Q: The target is a DUF732 domain-containing protein from Cyanophyceae: MKKTLVLGLAGLAISAIALPSKGLANEPTKNPELHRRSMEYLTEFERVHQAAFGRTSAIASTDPTAVERWRTMLNWRIESALTYCKYLRNGGTPESDTMDAVAELIARNRQPTSKDTQTTAKELRQEFLVMMSIAPKHFCPEKAKL

The starting minibinder is: EEELEEVEAEILDVFRQFLEILSEFFNKIEEIIERAEETGEDPDEVISKIESILFFFFILYPFYRRIFRRLMRRRRRERRRRRR

Structure prediction before any mutation:
């Protein structure tokens, strides 16, 4: 069971991620419609994220390293939304207990201090919830529940 | 020089984090299967739970892959700065 499941996951992940890792947000000429939907999604994501956290996630720095981290986050938001739509199209139903466990697991591994860990887990859960609430509208409207 | 050692330590830490997360995903799947055997849970419900775990893995794997690639590129640059 474990070996077969891991091989299946690795195969699907490799196939889904074999595409260039250049940002979808930065390549409008390759797929203009996807780029447009992605930009609209990112705009709404930031609006909803601002409401949830009380501050913008956008960076104010022009430092090249900070800009690169920001672009990585933006691309990940788009990729996560597209993956969520694939999951929904395959009949998936996300579970909140699983989402909570994943957020806490990542936070524990990134932030060993207990205070920073809880804050990070809360922020990750909010990132997932924002994505799940608005991604269908932009990328798979047939799956939107609003 | 400090930068190179810091980057290499971060690479190993990110890899360790990913392996621990992967292990936890396997543990969660195993728990789901064990409980389903104990309770006689509907197979479709068991599959749905496993698919939810797989969904989160598909989200996390690209995130770690991007971090790892970025760190490897940074390590390459720091090695060039230090010596020929």
């Amino acid at each position: 069971m474990k070996k077969t499941l891991v091989l299946g996951l690795a195969g699907l992940a490799i196939s889904a991620i074999a595409l260039p890792s250049k940002g979808l947000a930065n390549e409008p000429t390759k797929n203009p419609e996807l780029h447009r939907r992605s930009m609209e999604y990112l705009t709404e994501f930031e609006r909803v994220h601002q409401a949830a956290f009380g501050r913008t996630s956008a960076i104010a720095s022009t430092d090249p390293t900070a800009v690169e981290r920001w672009r990585t986050m933006l691309n990940w938001r788009i990729e996560s939304a597209l993956t969520y739509c694939k999951y929904l199209r395959n009949g998936g139903t996300p579970e909140s207990d699983t989402m909570d466990a994943v957020a806490e697991l990542i936070a524990r591994n990134r932030q060993p201090t207990s205070k920073d860990t809880q804050t990070t887990a809360k922020e990750l859960r909010q990132e997932f919830l924002v994505m799940m609430s608005i991604a269908p509208k932009h990328f798979c409207p047939e799956k939107a529940k609003l | 020089e400090e930068e190179l050692e810091e980057v290499e330590a971060e690479i190993l830490d990110v890899f360790r984090q990913f392996l621990e997360i992967l292990s936890e995903f396997f543990n969660k799947i195993e728990e789901i299967i064990e409980r389903a055997e104990e309770t006689g849970e509907d197979p479709d419900e068991v599959i749905s739970k496993i698919e939810s775990i797989l969904f989160f893995f598909f989200i996390l794997y690209p995130f770690y892959r991007r971090i790892f690639r970025r760190l490897m590129r940074r390590r390459r640059r720091e090695r060039r700065r230090r010596r020929r």

A: Every structure and binding outcome discussed here is computed, not measured.

Q: What do the binder substitutions Q17E, S52N and F57Y do?

A: Predicted affinity decreases sharply, and no reliable complex emerges. Originally, Q17 lies against target N109, S52 hydrogen-bonds to the backbone of target E95, and F57 has no consistent partner. The trial cannot single out a cause, and the starting design remains the running best.

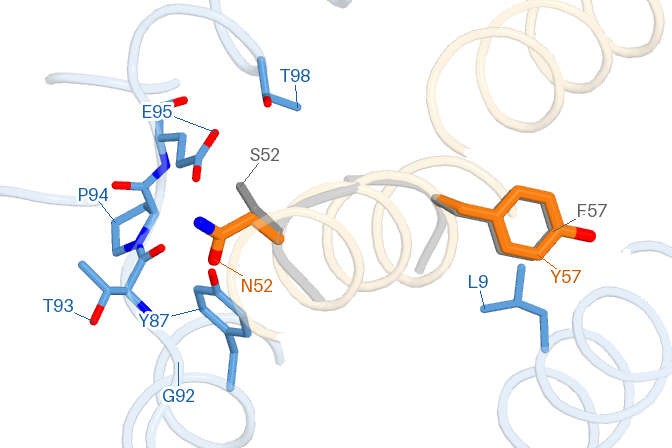
S52N and F57Y overlaid on the earlier pose near target Y87, E95 and T98, with old side chains gray, new ones orange and target residues blue. These views use one predicted model apiece and draw its polar contacts as dashes; some don't hold up in repeat predictions, and the text doesn't count them.

Q: What about E51R with R70F?

A: The pair is expected to enhance affinity and becomes the running best. Binder E51 only grazes target Y87, whereas arginine rests against it and hydrogen-bonds to the backbone of target G91. Binder R70 sits near the target's similarly charged R69; phenylalanine removes that likely repulsion and covers target T65, E68 and R69. Either substitution could be responsible.

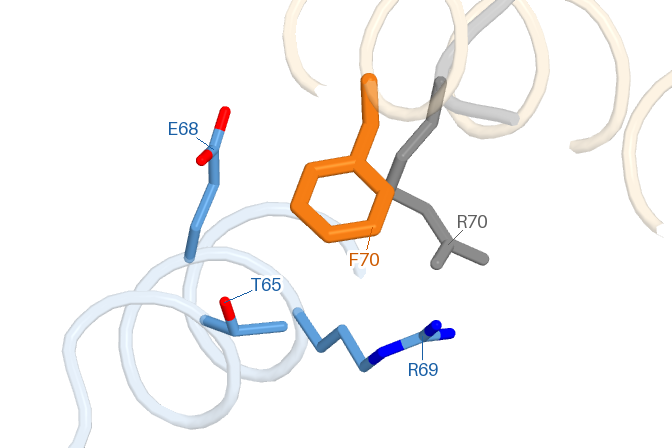
R70F with target T65, E68 and R69.

Q: And E20N, P62Q and R66L?

A: Predicted affinity increases greatly, so all three carry forward. Glutamine at 62 adds a hydrogen bond to target T83 and may suit the helix better than proline. Leucine at 66 gives up a salt bridge with target E79 but gains nonpolar contact with target W76. Position 20 still just brushes target N109. The binder also repositions, with its E24 gaining a salt bridge to target R108, so the credit cannot be divided.

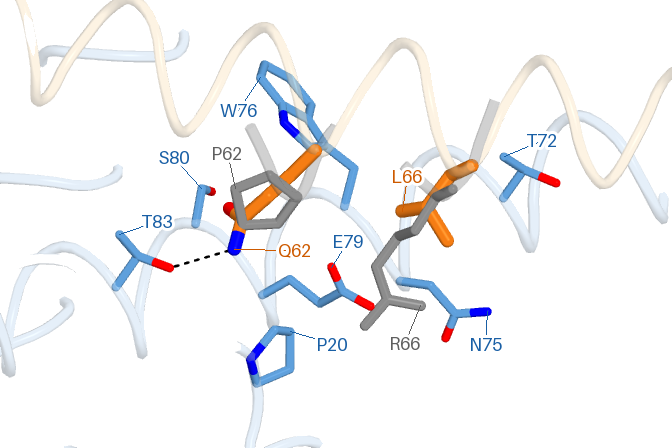
R66L and P62Q with target N75, W76, E79 and T83.

Q: How do E24P, K28R and F70N fare?

A: They come out behind in the prediction and are dropped. Proline at 24 loses the salt bridge to target R108 and a hydrogen bond to target N109, and may distort the first helix. Asparagine at 70 hardly reaches the patch that phenylalanine covers. Position 28 stays marginal.

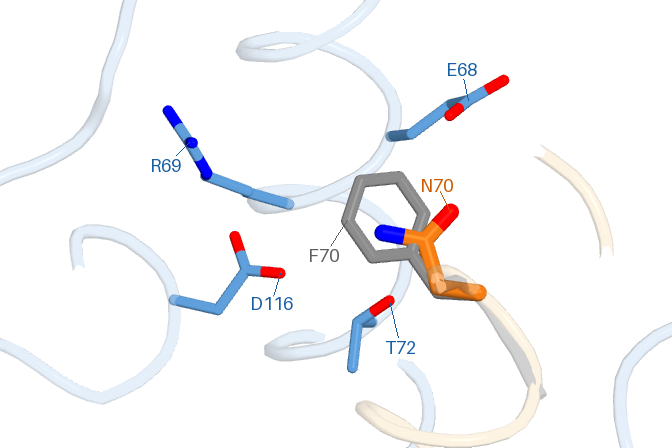
F70N near target E68, R69 and T72, with the old binder overlaid on the new pose.

Q: What happens with K49L and L54V?

A: They are predicted to weaken binding severely, leaving no dependable pose, and are discarded. Binder K49 only skims target E95 and T98, and L54 has no regular partner, so the contacts do not explain this.

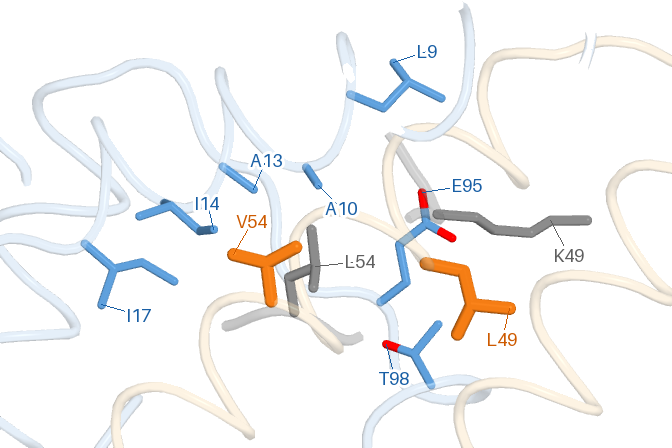
L54V and K49L overlaid on the earlier pose near target A10, A13, E95 and T98.

Q: And E24S with S48R?

A: Predicted affinity is about the same, and the running best stands. Serine at 24 keeps touching target L105 but loses the polar links to target R108 and N109. Arginine at 48 gives up a hydrogen bond to target E95. These links appear dispensable here.

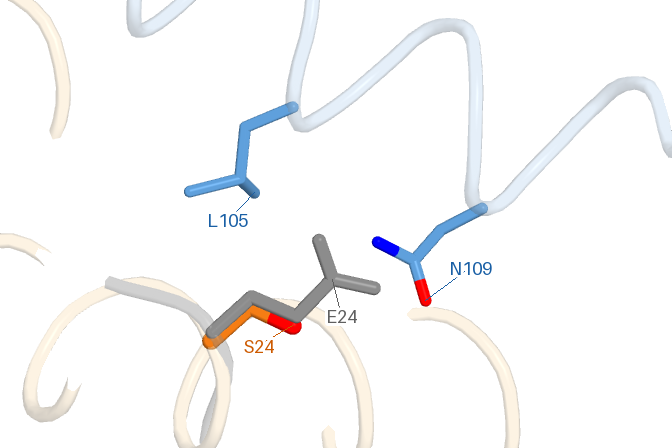
E24S near target L105 and N109, with the old binder overlaid on the new pose.

Q: What do Q62E and F63Y change?

A: They come out level in the prediction and are not kept. Glutamate at 62 preserves the hydrogen bond to target T83, though it brings negative charge near target E79. Tyrosine at 63 leans on target W76 just as phenylalanine does.

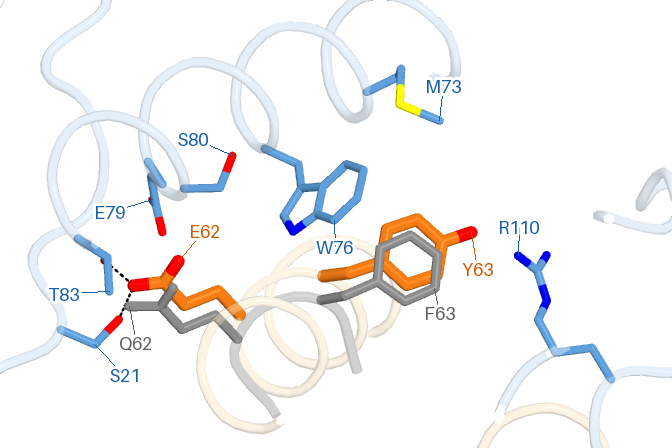
Q62E and F63Y with target W76, E79 and T83.

Q: How about R16E and L60D?

A: Little change in affinity is expected, so neither is adopted. Position 16 has no lasting contact either way. Aspartate at 60 stays against target I106 and adds a salt bridge to target R110, which may offset the cost of replacing a nonpolar side chain with a charged one.

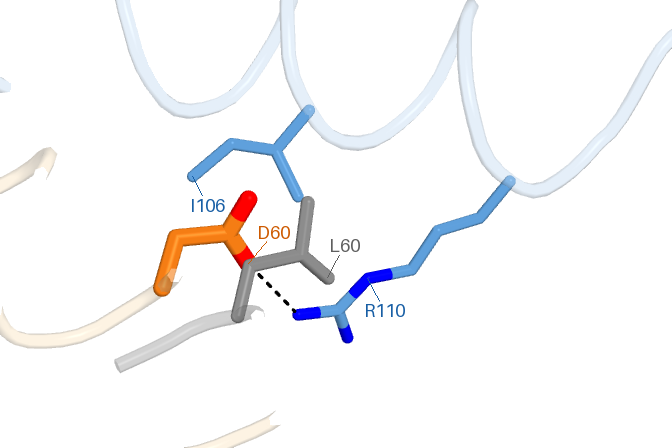
L60D with target I106 and R110.

Q: What comes of E37Q, F56N and F58P?

A: This set is expected to reduce affinity greatly and is dropped; the binder finds no convincing placement. Binder F56 normally fills a largely hydrophobic pocket of target P94, T98, M99, V102, F128 and M132, which small, polar asparagine would probably fill poorly. Proline removes the ring lying on target I17 and T83 and may kink the second helix. Binder E37 has no steady partner.

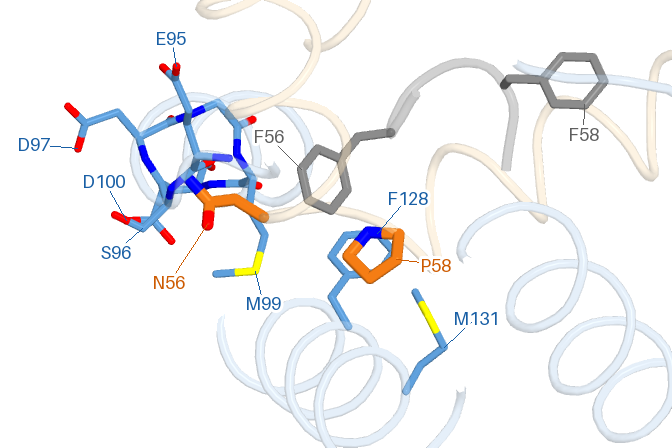
F56N and F58P overlaid on the earlier pose near target T98, M99, F128 and M131.

Q: And E37D with F55I?

A: The pair falls far behind in the prediction and is set aside. Binder F55 spans target T83, Y84 and Y87, while isoleucine reaches only Y87. The binder moves, and its S48 and S52 lose their hydrogen bonds. Since position 37 stays out of contact, the missing ring is the likelier cause.

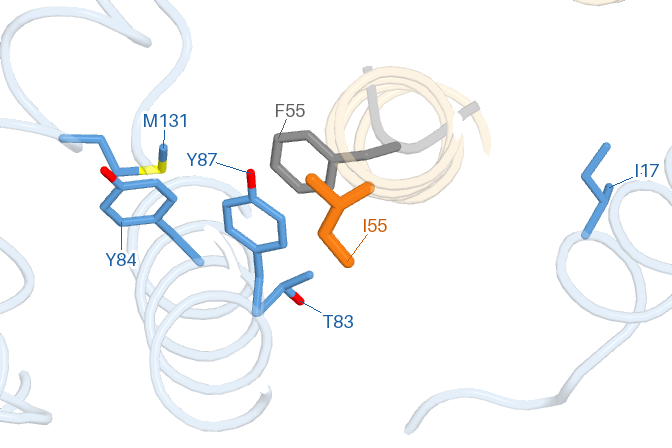
F55I with target T83, Y84 and Y87.

Q: What about I47L and R73Y?

A: Predicted affinity holds steady, as does the running best. Position 47 makes no consistent contact. Tyrosine at 73 forfeits a salt bridge with target E68, suggesting that this pairing contributes little.

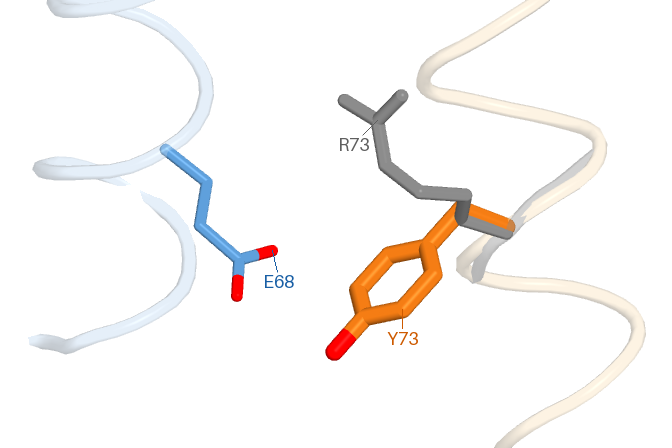
R73Y near target E68, with the old binder overlaid on the new pose.

Q: How do F56L and I59V do?

A: Predicted affinity decreases steeply, and both are discarded. Leucine at 56 retains target T98 and V102 but loses P94, M99, F128 and M132. Valine at 59 keeps isoleucine's partners, including target S80, T83 and F128, although the binder shifts. The underfilled pocket around 56 seems the stronger explanation.

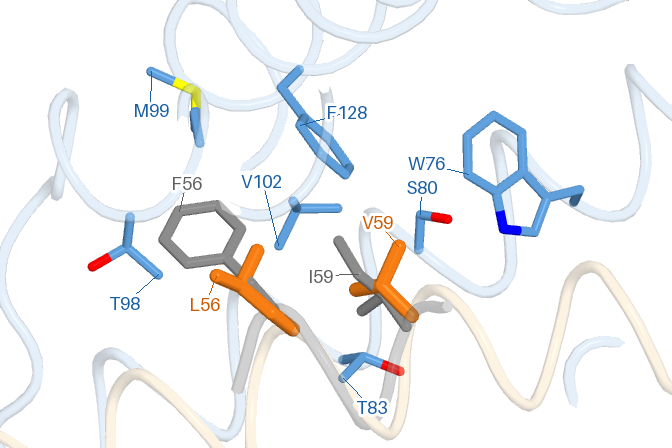
F56L and I59V with target S80, T83, T98, V102 and F128.

Q: And E37K, S48R and F63Q?

A: They are predicted to leave binding much as it is, and are not retained. Glutamine at 63 still meets target W76 and adds a hydrogen bond to target R110, so a ring seems optional there. Arginine at 48 again loses the hydrogen bond to target E95, and position 37 stays uninvolved.

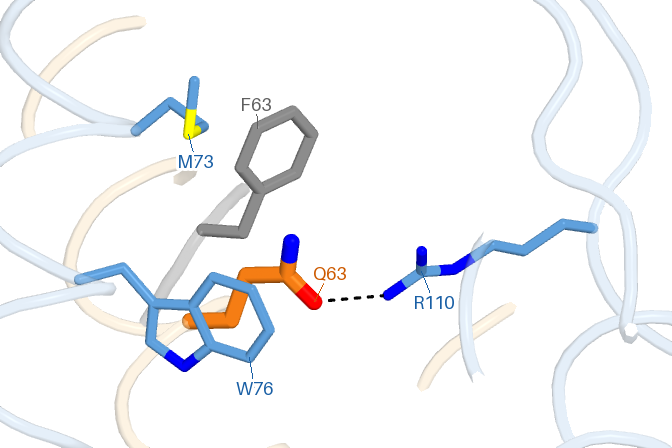
F63Q with target M73, W76 and R110.

Q: What follows from I59Y and I67L?

A: A large decrease in predicted affinity, so the running best stays. Tyrosine at 59 reaches target M131 and the backbone of F128, but loses contact with target T83 and the backbone hydrogen bond to target W76. Leucine at 67 moves from the fringe of target T72 onto T117. The binder settles differently, perhaps because the ring fits poorly at 59.

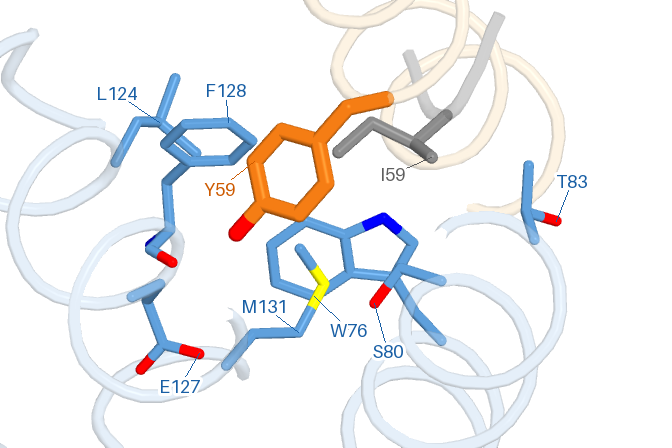
I59Y with target W76, T83, F128 and M131.

Q: What about Q17E with E24D?

A: These are predicted to strengthen binding and join the running best. Glutamate at 17 trades contact with target N109 for a salt bridge to R110 and a hydrogen bond to the backbone of Q111. Aspartate at 24 leaves target L105 but keeps the links to R108 and N109. Acids plausibly suit these target arginines. Q17E also appears in the first trial, so its companions or the earlier background probably account for that loss.

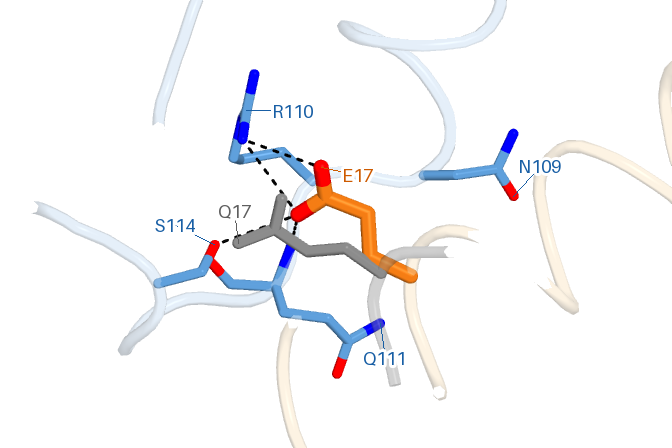
Q17E with target N109, R110 and Q111.

Q: And I21T with S52N?

A: They are expected to reduce affinity substantially and are dropped. Threonine at 21 hydrogen-bonds to target N109 but abandons the nonpolar L105 and I106. Asparagine at 52 keeps the bond to target E95's backbone and swaps one with target T98 for one with Y87. Lost hydrophobic contact may matter, but S52N features in two large losses and is also suspect.

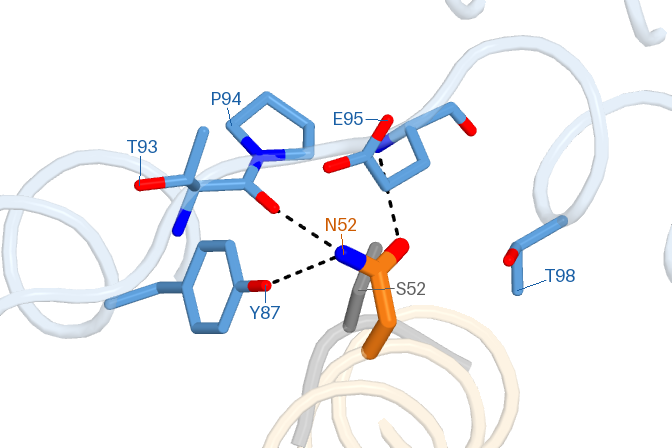
S52N with target Y87, P94, E95 and T98.

Q: How do N20E, I33R and I59F turn out?

A: They come out far behind in the prediction, without a trustworthy complex, and are not kept. Beforehand, binder N20 touches target N109, I33 grazes target V6, and I59 nestles among target W76, S80, T83 and F128. A ring may again fit poorly there, though 59 is never changed alone.

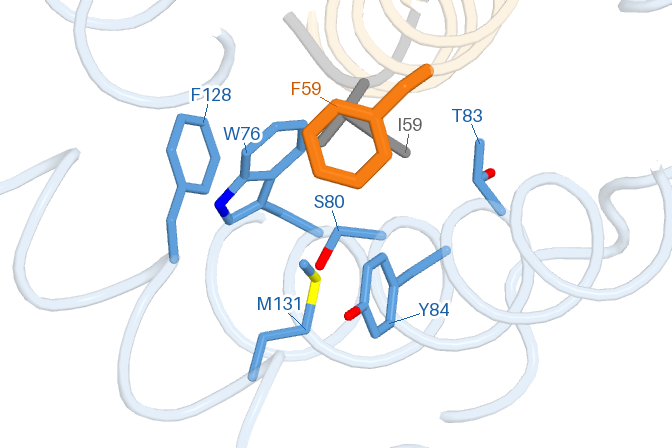
I59F with target W76, S80, T83 and F128.

Q: And F63Y, R65K and L66I?

A: Predicted affinity is essentially unchanged, so they do not carry forward. Tyrosine at 63 adds contact with target M73 and a hydrogen bond to the backbone of T119. Isoleucine at 66 keeps target W76 and adds T72, while lysine at 65 loses a salt bridge with target E79. Gains and losses may cancel.

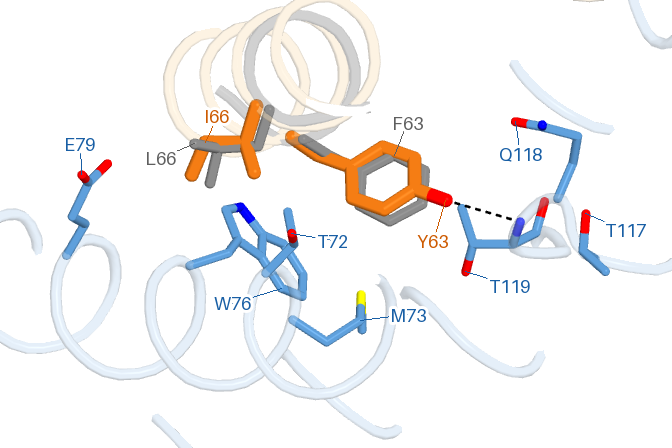
F63Y and L66I with target T72, M73, W76 and T119.

Q: Which design is best overall?

A: The one carrying Q17E, E20N, E24D, E51R, P62Q, R66L and R70F, which comes out far ahead of the start in the prediction: EEELEEVEAEILDVFREFLNILSDFFNKIEEIIERAEETGEDPDEVISKIRSILFFFFILYQFYRLIFRFLMRRRRRERRRRRR

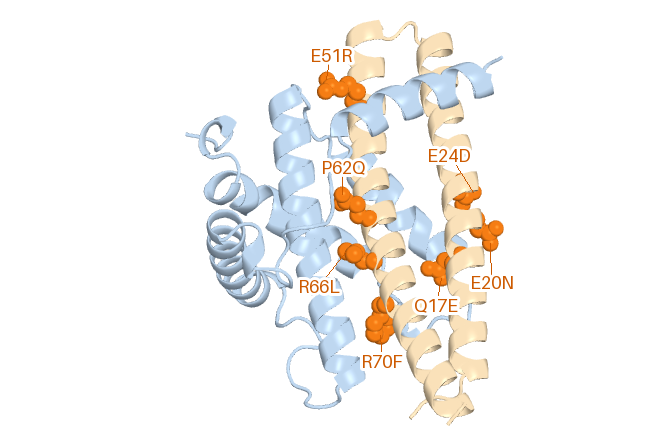
The final complex, with the target pale blue, the binder pale orange and side chains that differ from the start as orange spheres.

Q: What does this target want from a binder?

A: Mostly inferring from grouped substitutions, the predictions favor a hydrophobic core on the second helix: phenylalanine at 55 against target Y84 and Y87, phenylalanine at 56 in the pocket by target M99 and F128, and isoleucine at 59. Beside it, they favor serine at 52, a hydrogen-bonding side chain at 62 for target T83, an aliphatic one at 66 for target W76, and phenylalanine at 70. On the first helix, they favor nonpolar I21 against target L105 and I106, with acids at 17 and 24 facing target R110 and R108.

Positions 48, 60, 63 and 73 appear tolerant. The predictions argue against shrinking 55 or 56, putting a ring at 59, making 21 polar, using asparagine at 52, or placing proline within either helix.